Designing a minibinder against Delepquintavirus RuvC

The site on RuvC from Delepquintavirus poses a mixed chemical problem. A strand offers backbone hydrogen bonds, while the surrounding helices and loops interleave greasy side chains with charged ones, so a binder must cover nonpolar surface without leaving polar groups unpaired. All structures and binding effects here are model predictions, not experimental findings.

Target sequence: MRVCGIDPSMKTGFVVLDPDGGVLVAVKVEFTDAKGYHRLQLIAKSLGSLVNEWKPDIVVVEGQGFANKFTKVEQTHAHMIVRQSLYTAGIGWYDAPPTTVKKLTTGKGDAKKADMAKSVKERWGFISKSDDVVDAYAMAQIARQIALTGAIPTGVKKHEEPSLP

Starting binder, 71 residues: MKITAKQIGEDTYEVDMEGEDFKDRYEVSIVNKNPPIYEILKMFAESDNYTLSKEDIEQIKEAALEEYKKQ

In silico complex, binder last:
């Protein structure tokens, strides 16, 4: 069994753990030498490859935050790319809002990046130079909690495809 | 396929992978010691093949680790 956390962005974090919490892969998908739809294409192909290669059994994906009304369209596209890759691979996922991920990890829904990194280090001994990988790791631990307990934490929701009439 | 690595910082390595019709570059950080974590950034792609297979990941990790051991 493999569990996975994904932090969608133009710097998408992707972390896979085994059931014992061992890190099988930890990647930041970022293409600094590309822009626009070419950059999105590169991210999409890389995520598609990762999802198909690792085929995680339980996946937690961070939901897009809309607190800032000037959210870039590219961020919205990155969120779509992650979910489309999972859907195309036939892999289900859970959605967790950013405040839920922060609260489950640090006890505070308004936690800062430093608080997240500190809590991840204190709770699991995991250190990364990337905030995106730290966040993906936190989501992978939420996925691991679901795998070990069979319970879905408050604020985390299983994705259900809409039904046709 | 040719894989080379060079140190670009403390515990940070630049890994180049070059094949017949592609060149990819990764930045790899070895920051966790048990087990090691490899942060991979794909900085440059000149090929139609934009995949990152399990085999590619292991080759990138191995190249970075070999440079790390030279310290």
């Amino acid at each position: 069994m493999r569990v996975c956390g994904i932090d969608p962005s133009m710097k998408t974090g992707f972390v896979v753990l085994d059931p014992d919490g061992g890190v099988l892969v930890a990647v930041k998908v970022e293409f600094t030498d590309a822009k626009g739809y070419h950059r999105l294409q590169l991210i999409a192909k890389s995520l598609g490859s990762l999802v198909n290669e690792w085929k995680p059994d339980i996946v937690v994906v961070e939901g897009q935050g809309f607190a800032n009304k000037f959210t870039k369209v590219e961020q919205t596209h990155a969120h779509m790319i992650v979910r489309q890759s999972l859907y195309t691979a036939g892999i289900g996922w859970y959605d967790a809002p950013p405040t839920t991920v922060k609260k489950l990890t640090t006890g505070k829904g308004d936690a800062k990046k430093a608080d997240m990194a500190k809590s991840v280090k204190e709770r699991w001994g995991f250190i990364s130079k990337s905030d995106d990988v730290v966040d993906a790791y936190a989501m992978a631990q939420i996925a691991r909690q679901i795998a070990l307990t069979g319970a879905i934490p408050t604020g985390v929701k299983k994705h259900e495809e809409p039904s046709l009439p | 396929m040719k894989i080379t690595a060079k140190q670009i910082g403390e515990d940070t390595y630049e890994v180049d992978m070059e094949g017949e019709d592609f060149k990819d570059r990764y930045e790899v950080s070895i920051v966790n010691k048990n087990p090691p974590i490899y942060e991979i950034l794909k900085m440059f792609a000149e090929s139609d093949n934009y995949t990152l297979s399990k085999e590619d990941i292991e080759q990138i990790k191995e190249a970075a680790l070999e440079e790390y051991k030279k310290q």

Each trial was compared with the parent, the best design up to that point.

In trial 1, the predicted interaction between the target and the N32K/Y38H/E39G/L41G variant suffered. No reliable pose emerged. In the parent, N32 hydrogen-bonded to the backbone of target I127 and E39 to target S128, while Y38 and L41 only grazed the target. Losing those bonds, or loosening binder strand 4 with two glycines, could have been responsible.

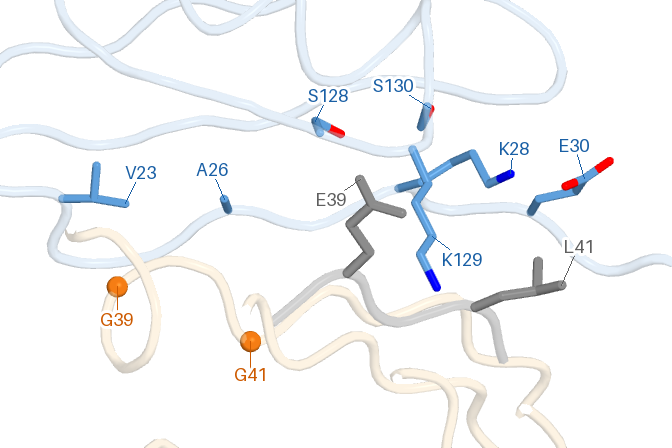
E39G and L41G overlaid on the parent's pose near target K28, E30 and S128, with old side chains gray, new ones orange and target residues blue. These views use one predicted model apiece and draw its polar contacts as dashes; the text counts only contacts that most of the models share.

Trial 2 set E10I/T12Y/E39D/K54P against the parent, and predicted binding was weaker, with no dependable pose. Binder E10 and T12 had hydrogen-bonded to target K129, and K54 had lain against target E53 and W54. Aspartate shortened the reach toward target S128 and proline may have disturbed the binder's first helix, but these effects could not be separated.

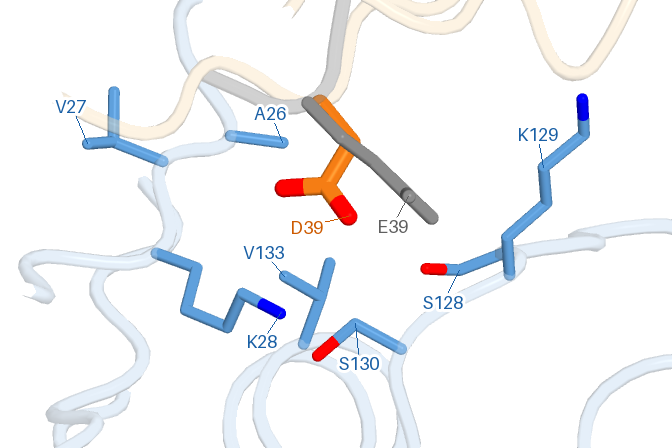
E39D overlaid on the parent's pose near target A26, S128 and K129.

Trial 3 introduced V31A/E58Y. Predicted affinity rose greatly, and this variant became the parent. Binder V31 had only brushed target I127, whereas alanine settled against it, perhaps because the smaller side chain let the loop approach. Binder position 58 made no steady contact before or after, and binder I57 gained one with target V25. Neither mutation was tested alone.

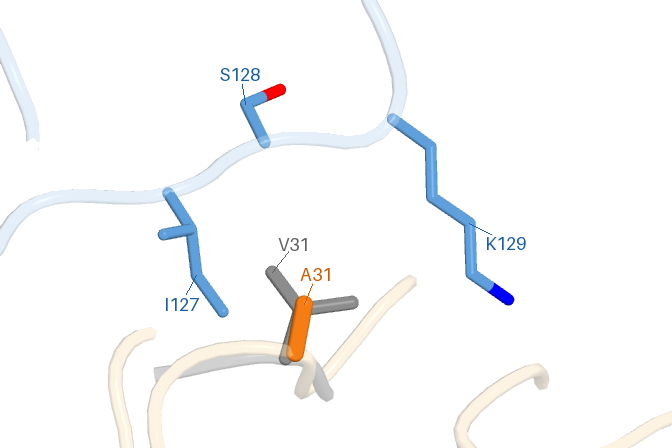
V31A beside target I127, S128 and K129.

In trial 4, the modelled interaction of the N32I/A45Y variant suffered badly, and it could not be placed with confidence. Binder loop residue N32 had rested against target F126 and I127 and bonded to the latter's backbone, which an isoleucine side chain cannot do. Binder A45 had touched target F31, where tyrosine may have been too bulky.

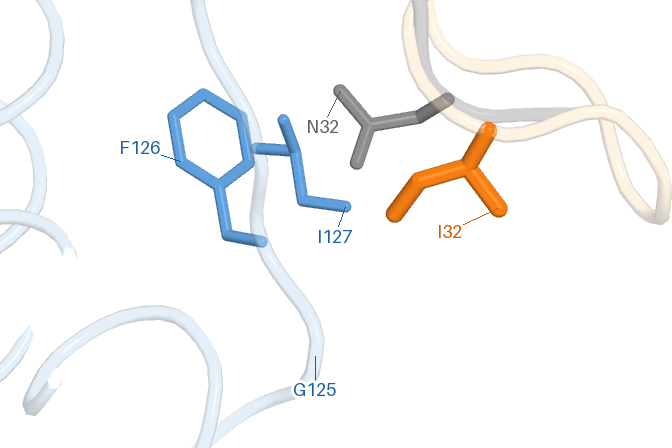
N32I beside target G125, F126 and I127.

Trial 5 compared Y50F/S53T with the parent: predicted binding was stronger, and both loop mutations were kept. Without the hydroxyl, binder F50 still met target F31 and S46 but no longer L42. Binder position 53 traded a backbone hydrogen bond to target S49 for contact with target E53. A less polar ring may suit the surface around F31, though threonine could equally have contributed.

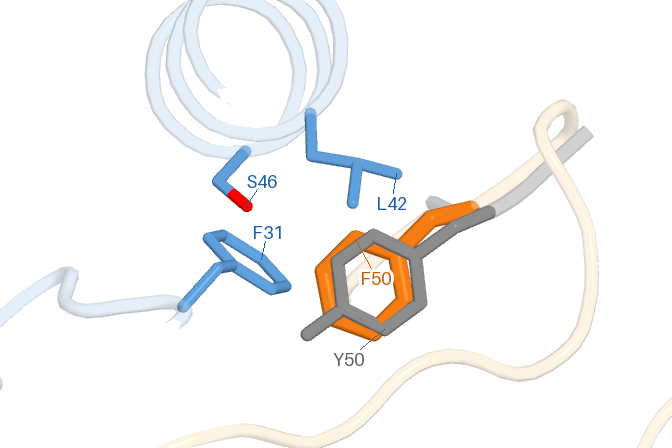
Y50F beside target F31, L42 and S46.

Trial 6 tried N32L/M43L. Predicted affinity fell sharply, and no trustworthy pose remained. Binder M43, on strand 4, had covered target V29 and F31 while pairing its backbone with target E30. Branched leucine might fit there less well than flexible methionine, but the variant also lost the hydrogen-bonding amide of binder N32.

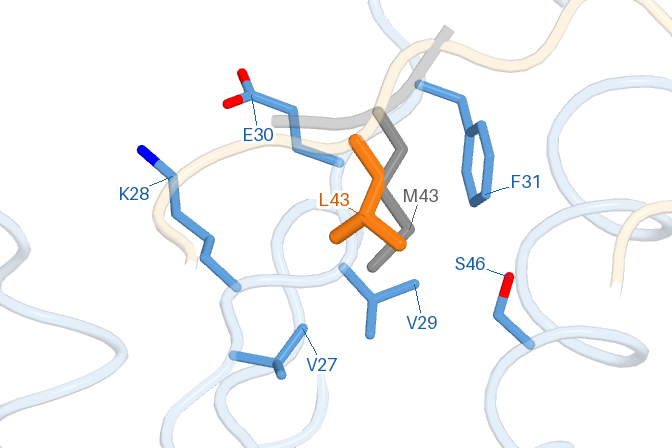
M43L beside target V29, E30 and F31.

In trial 7, the computed interaction of the S29A/E55S/I57V variant benefited, making it the parent. Binder position 29 went from skimming target K129 to resting against it, plausibly because a methyl suits lysine's aliphatic stem. Binder V57 retained target V25 and W54, and position 55 still made no steady contact. Elsewhere, binder A31 gained target S128 and Y58 gained target W54, while N32 lost target F126.

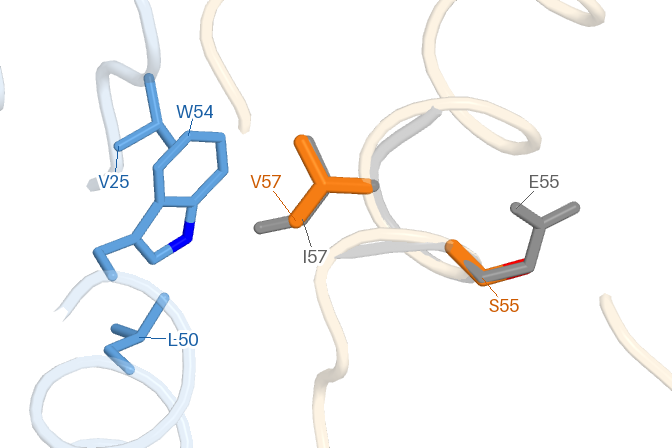
I57V and E55S near target V25, L50 and W54.

Trial 8 weighed I37L/K54L against the parent, and predicted binding was far weaker, without a credible pose. Binder loop residue I37 had contacted target V23 and F126. Binder K54 had lain along target E53 and W54 and hydrogen-bonded to E53, including to its backbone. Leucine removed a like charge near target R2, but any relief was apparently outweighed by lost bonding or the altered shape at 37.

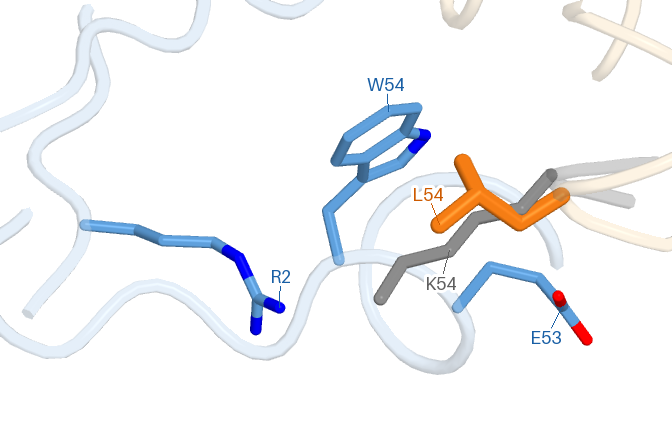
K54L overlaid on the parent's pose near target R2, E53 and W54.

Trial 9 made N32L/M43Q. Predicted affinity dropped steeply, and the pose was unresolved. Glutamine is unbranched like methionine but would bring a polar amide to nonpolar target V29 and F31. Binder N32 again lost its means of bonding to target I127, so the cause stayed ambiguous.

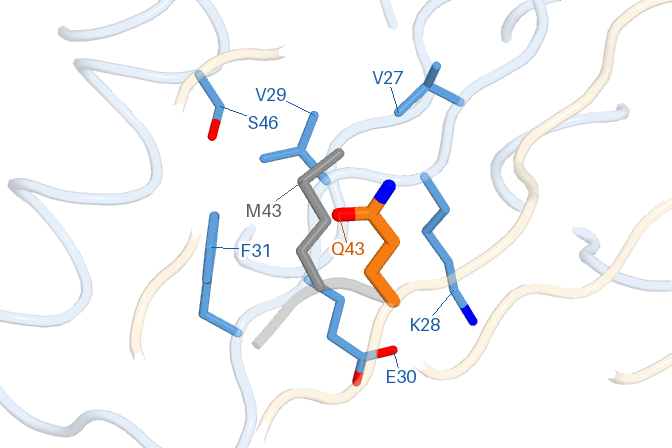
M43Q overlaid on the parent's pose near target V29, E30 and F31.

In trial 10, the predicted interaction of the E39K/F44H/D48S/F50N variant suffered heavily, leaving no reliable pose. The parent's E39 and D48 had hydrogen-bonded to target S128 and H38, respectively, while its F44 met target D33 and its F50 met target F31 and S46. Replacing both acids and making both phenylalanine positions polar probably disturbed several parts of the interface.

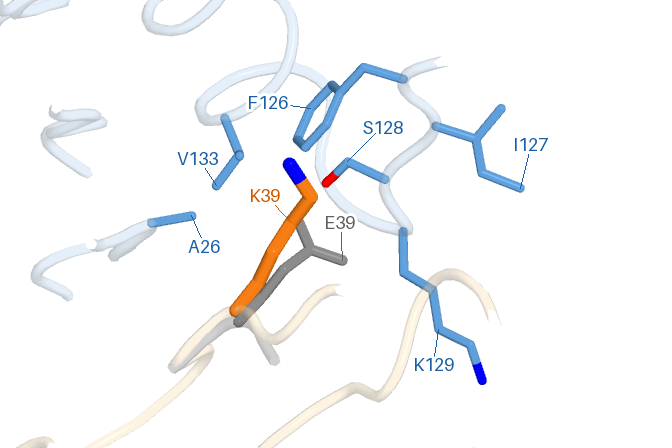
E39K overlaid on the parent's pose near target A26, S128 and K129.

Trial 11 set M43F/Y58K against the parent: modelled binding was much weaker, and the placement uncertain. A rigid ring at binder position 43 may have crowded target V29 and F31. Lysine also removed the aromatic contact that binder Y58 had made with target W54.

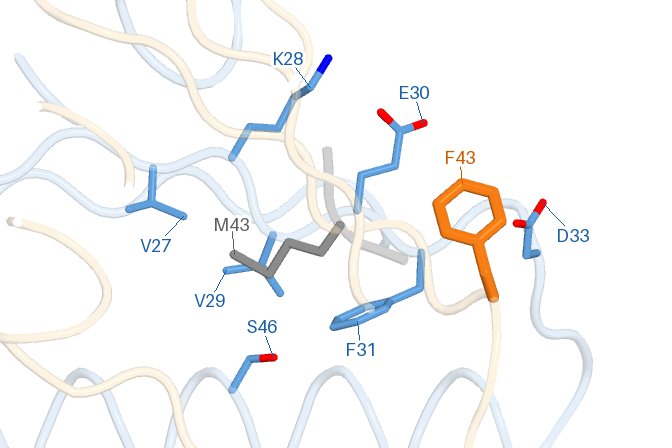
M43F overlaid on the parent's pose near target V29, E30 and F31.

Trial 12 introduced Q7L/Y38F/F44Y/E46D. Predicted affinity was raised, and all four were carried forward. Binder positions 7 and 46 remained without steady contacts, 38 still only grazed target A26, and 44 stayed against target D33. Binder A45 picked up contact with target F31, but the contacts otherwise explained little of the gain.

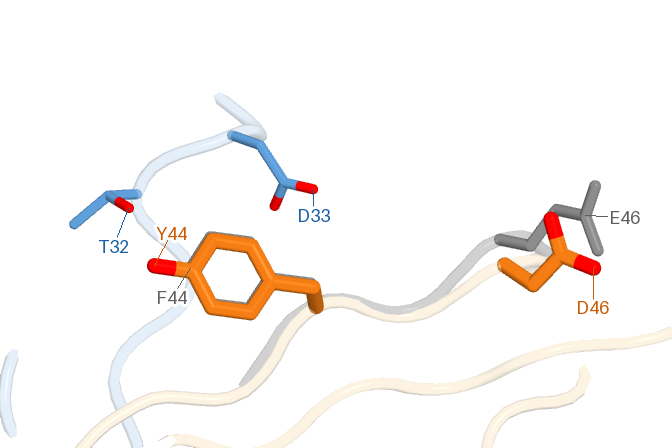
F44Y and E46D near target T32 and D33.

In trial 13, the computed interaction of the N32L/M43L variant, now built on the newer parent, suffered severely. As in trial 6, no dependable pose was found. The intervening mutations apparently could not compensate for changing both the binder's hydrogen bond to target I127 and its fit over target V29 and F31.

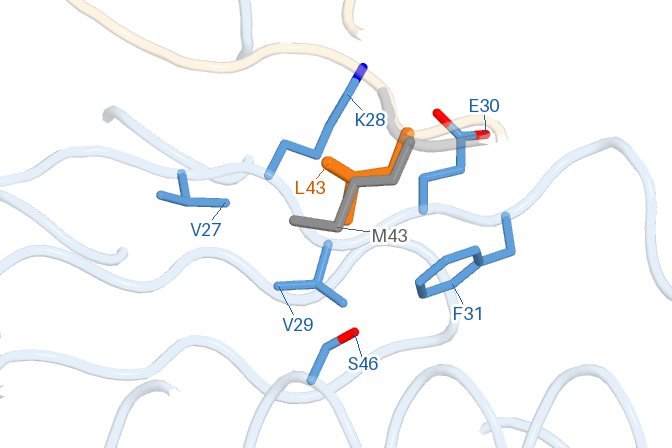
M43L beside target V29, F31 and S46.

Trial 14 compared K42R/M43R with the parent, and predicted binding was far weaker, with the pose undetermined. Binder K42 had rested against target E30, and arginine preserved its charge. At 43, arginine would bring a charge onto nonpolar target V29 and F31, making it the likelier, though unproven, cause.

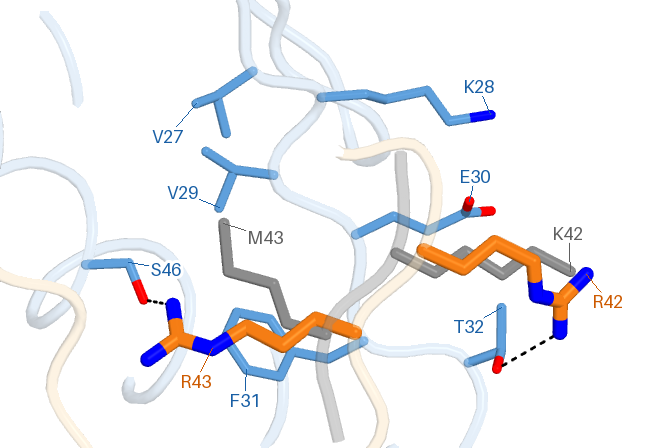
M43R and K42R near target V29, E30 and F31.

Trial 15 made K42T/T51S/K54A. Predicted affinity was greatly lowered, and no convincing pose appeared. Binder T51 had scarcely reached target S49, so shortening the lysines that lay against target E30, E53 and W54 seemed more consequential. As in trial 8, removing the charge near target R2 brought no net gain.

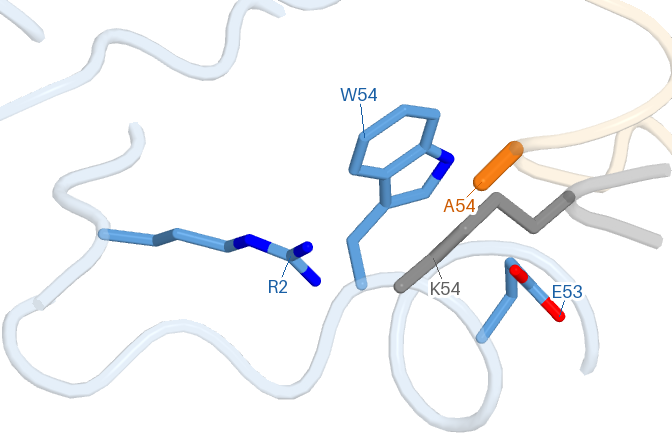
K54A beside target R2, E53 and W54.

In trial 16, the modelled interaction of the Y44Q/A45L variant suffered. Binder Q44 still met target D33, but L45 touched only target F31, where alanine had also reached target L42. Binder F50 lost F31 as well, suggesting that the larger side chain at 45 disturbed neighbouring packing, although the lost ring at 44 may also have mattered.

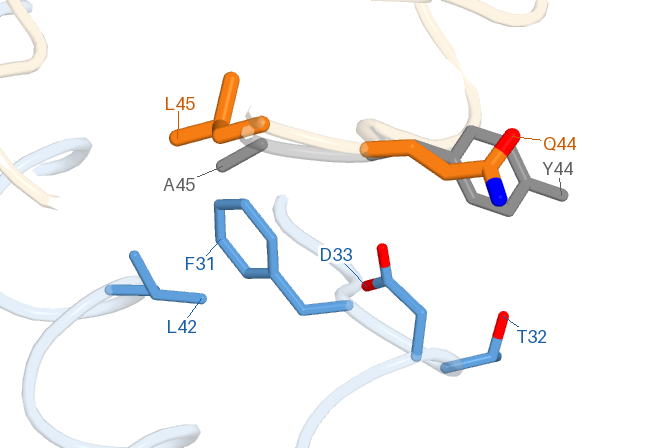
A45L and Y44Q near target F31, D33 and L42.

Trial 17 weighed E39D/F50Q against the parent: predicted binding was much weaker. Binder D39 kept the hydrogen bond to target S128 but lost glutamate's packing against it and A26, while Q50 kept target F31 but lost S46. Binder A31 lost target I127 and S128, and N32 lost its packing against I127. New contacts from binder N32 to the backbone of target G125 and from T51 to target S49 did not compensate. The shorter acid may have shifted the binder, but the ring at 50 was lost too.

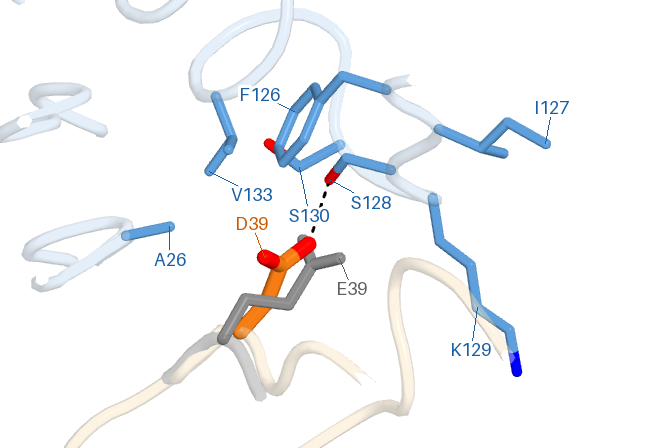
E39D beside target A26, I127 and S128.

The best design came from trial 12 and carried Q7L/S29A/V31A/Y38F/F44Y/E46D/Y50F/S53T/E55S/I57V/E58Y. It was predicted to bind far better than the start, with a confidently modelled interface.

Final sequence: MKITAKLIGEDTYEVDMEGEDFKDRYEVAIANKNPPIFEILKMYADSDNFTLTKSDVYQIKEAALEEYKKQ

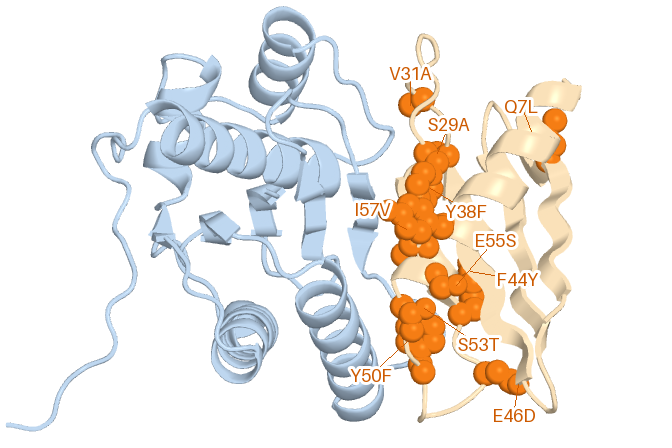
The final complex, with the target pale blue, the binder pale orange and side chains that differ from the start as orange spheres.

Because mutations always came in groups, preferences at single positions remain inferences. The predictions favor a binder strand that pairs through the backbones of I40 and M43 with target A26, K28 and E30. Around target V29 and F31, they favor flexible, nonpolar methionine at binder position 43, small alanine at 45 and phenylalanine at 50. Along target F126 to K129, they favor alanines at binder positions 29 and 31, a hydrogen-bonding asparagine at 32, isoleucine at 37 and the reach of glutamate at 39. At target E53 and W54, they favor binder K54, despite nearby target R2, supported by nonpolar V57 and aromatic Y58.

The changes to avoid are those found in variants with weaker predicted binding: replacing binder N32 or M43, shortening or reversing the acid at 39, enlarging A45, putting an amide in place of the ring at 50, and removing the long, charged side chain at 54.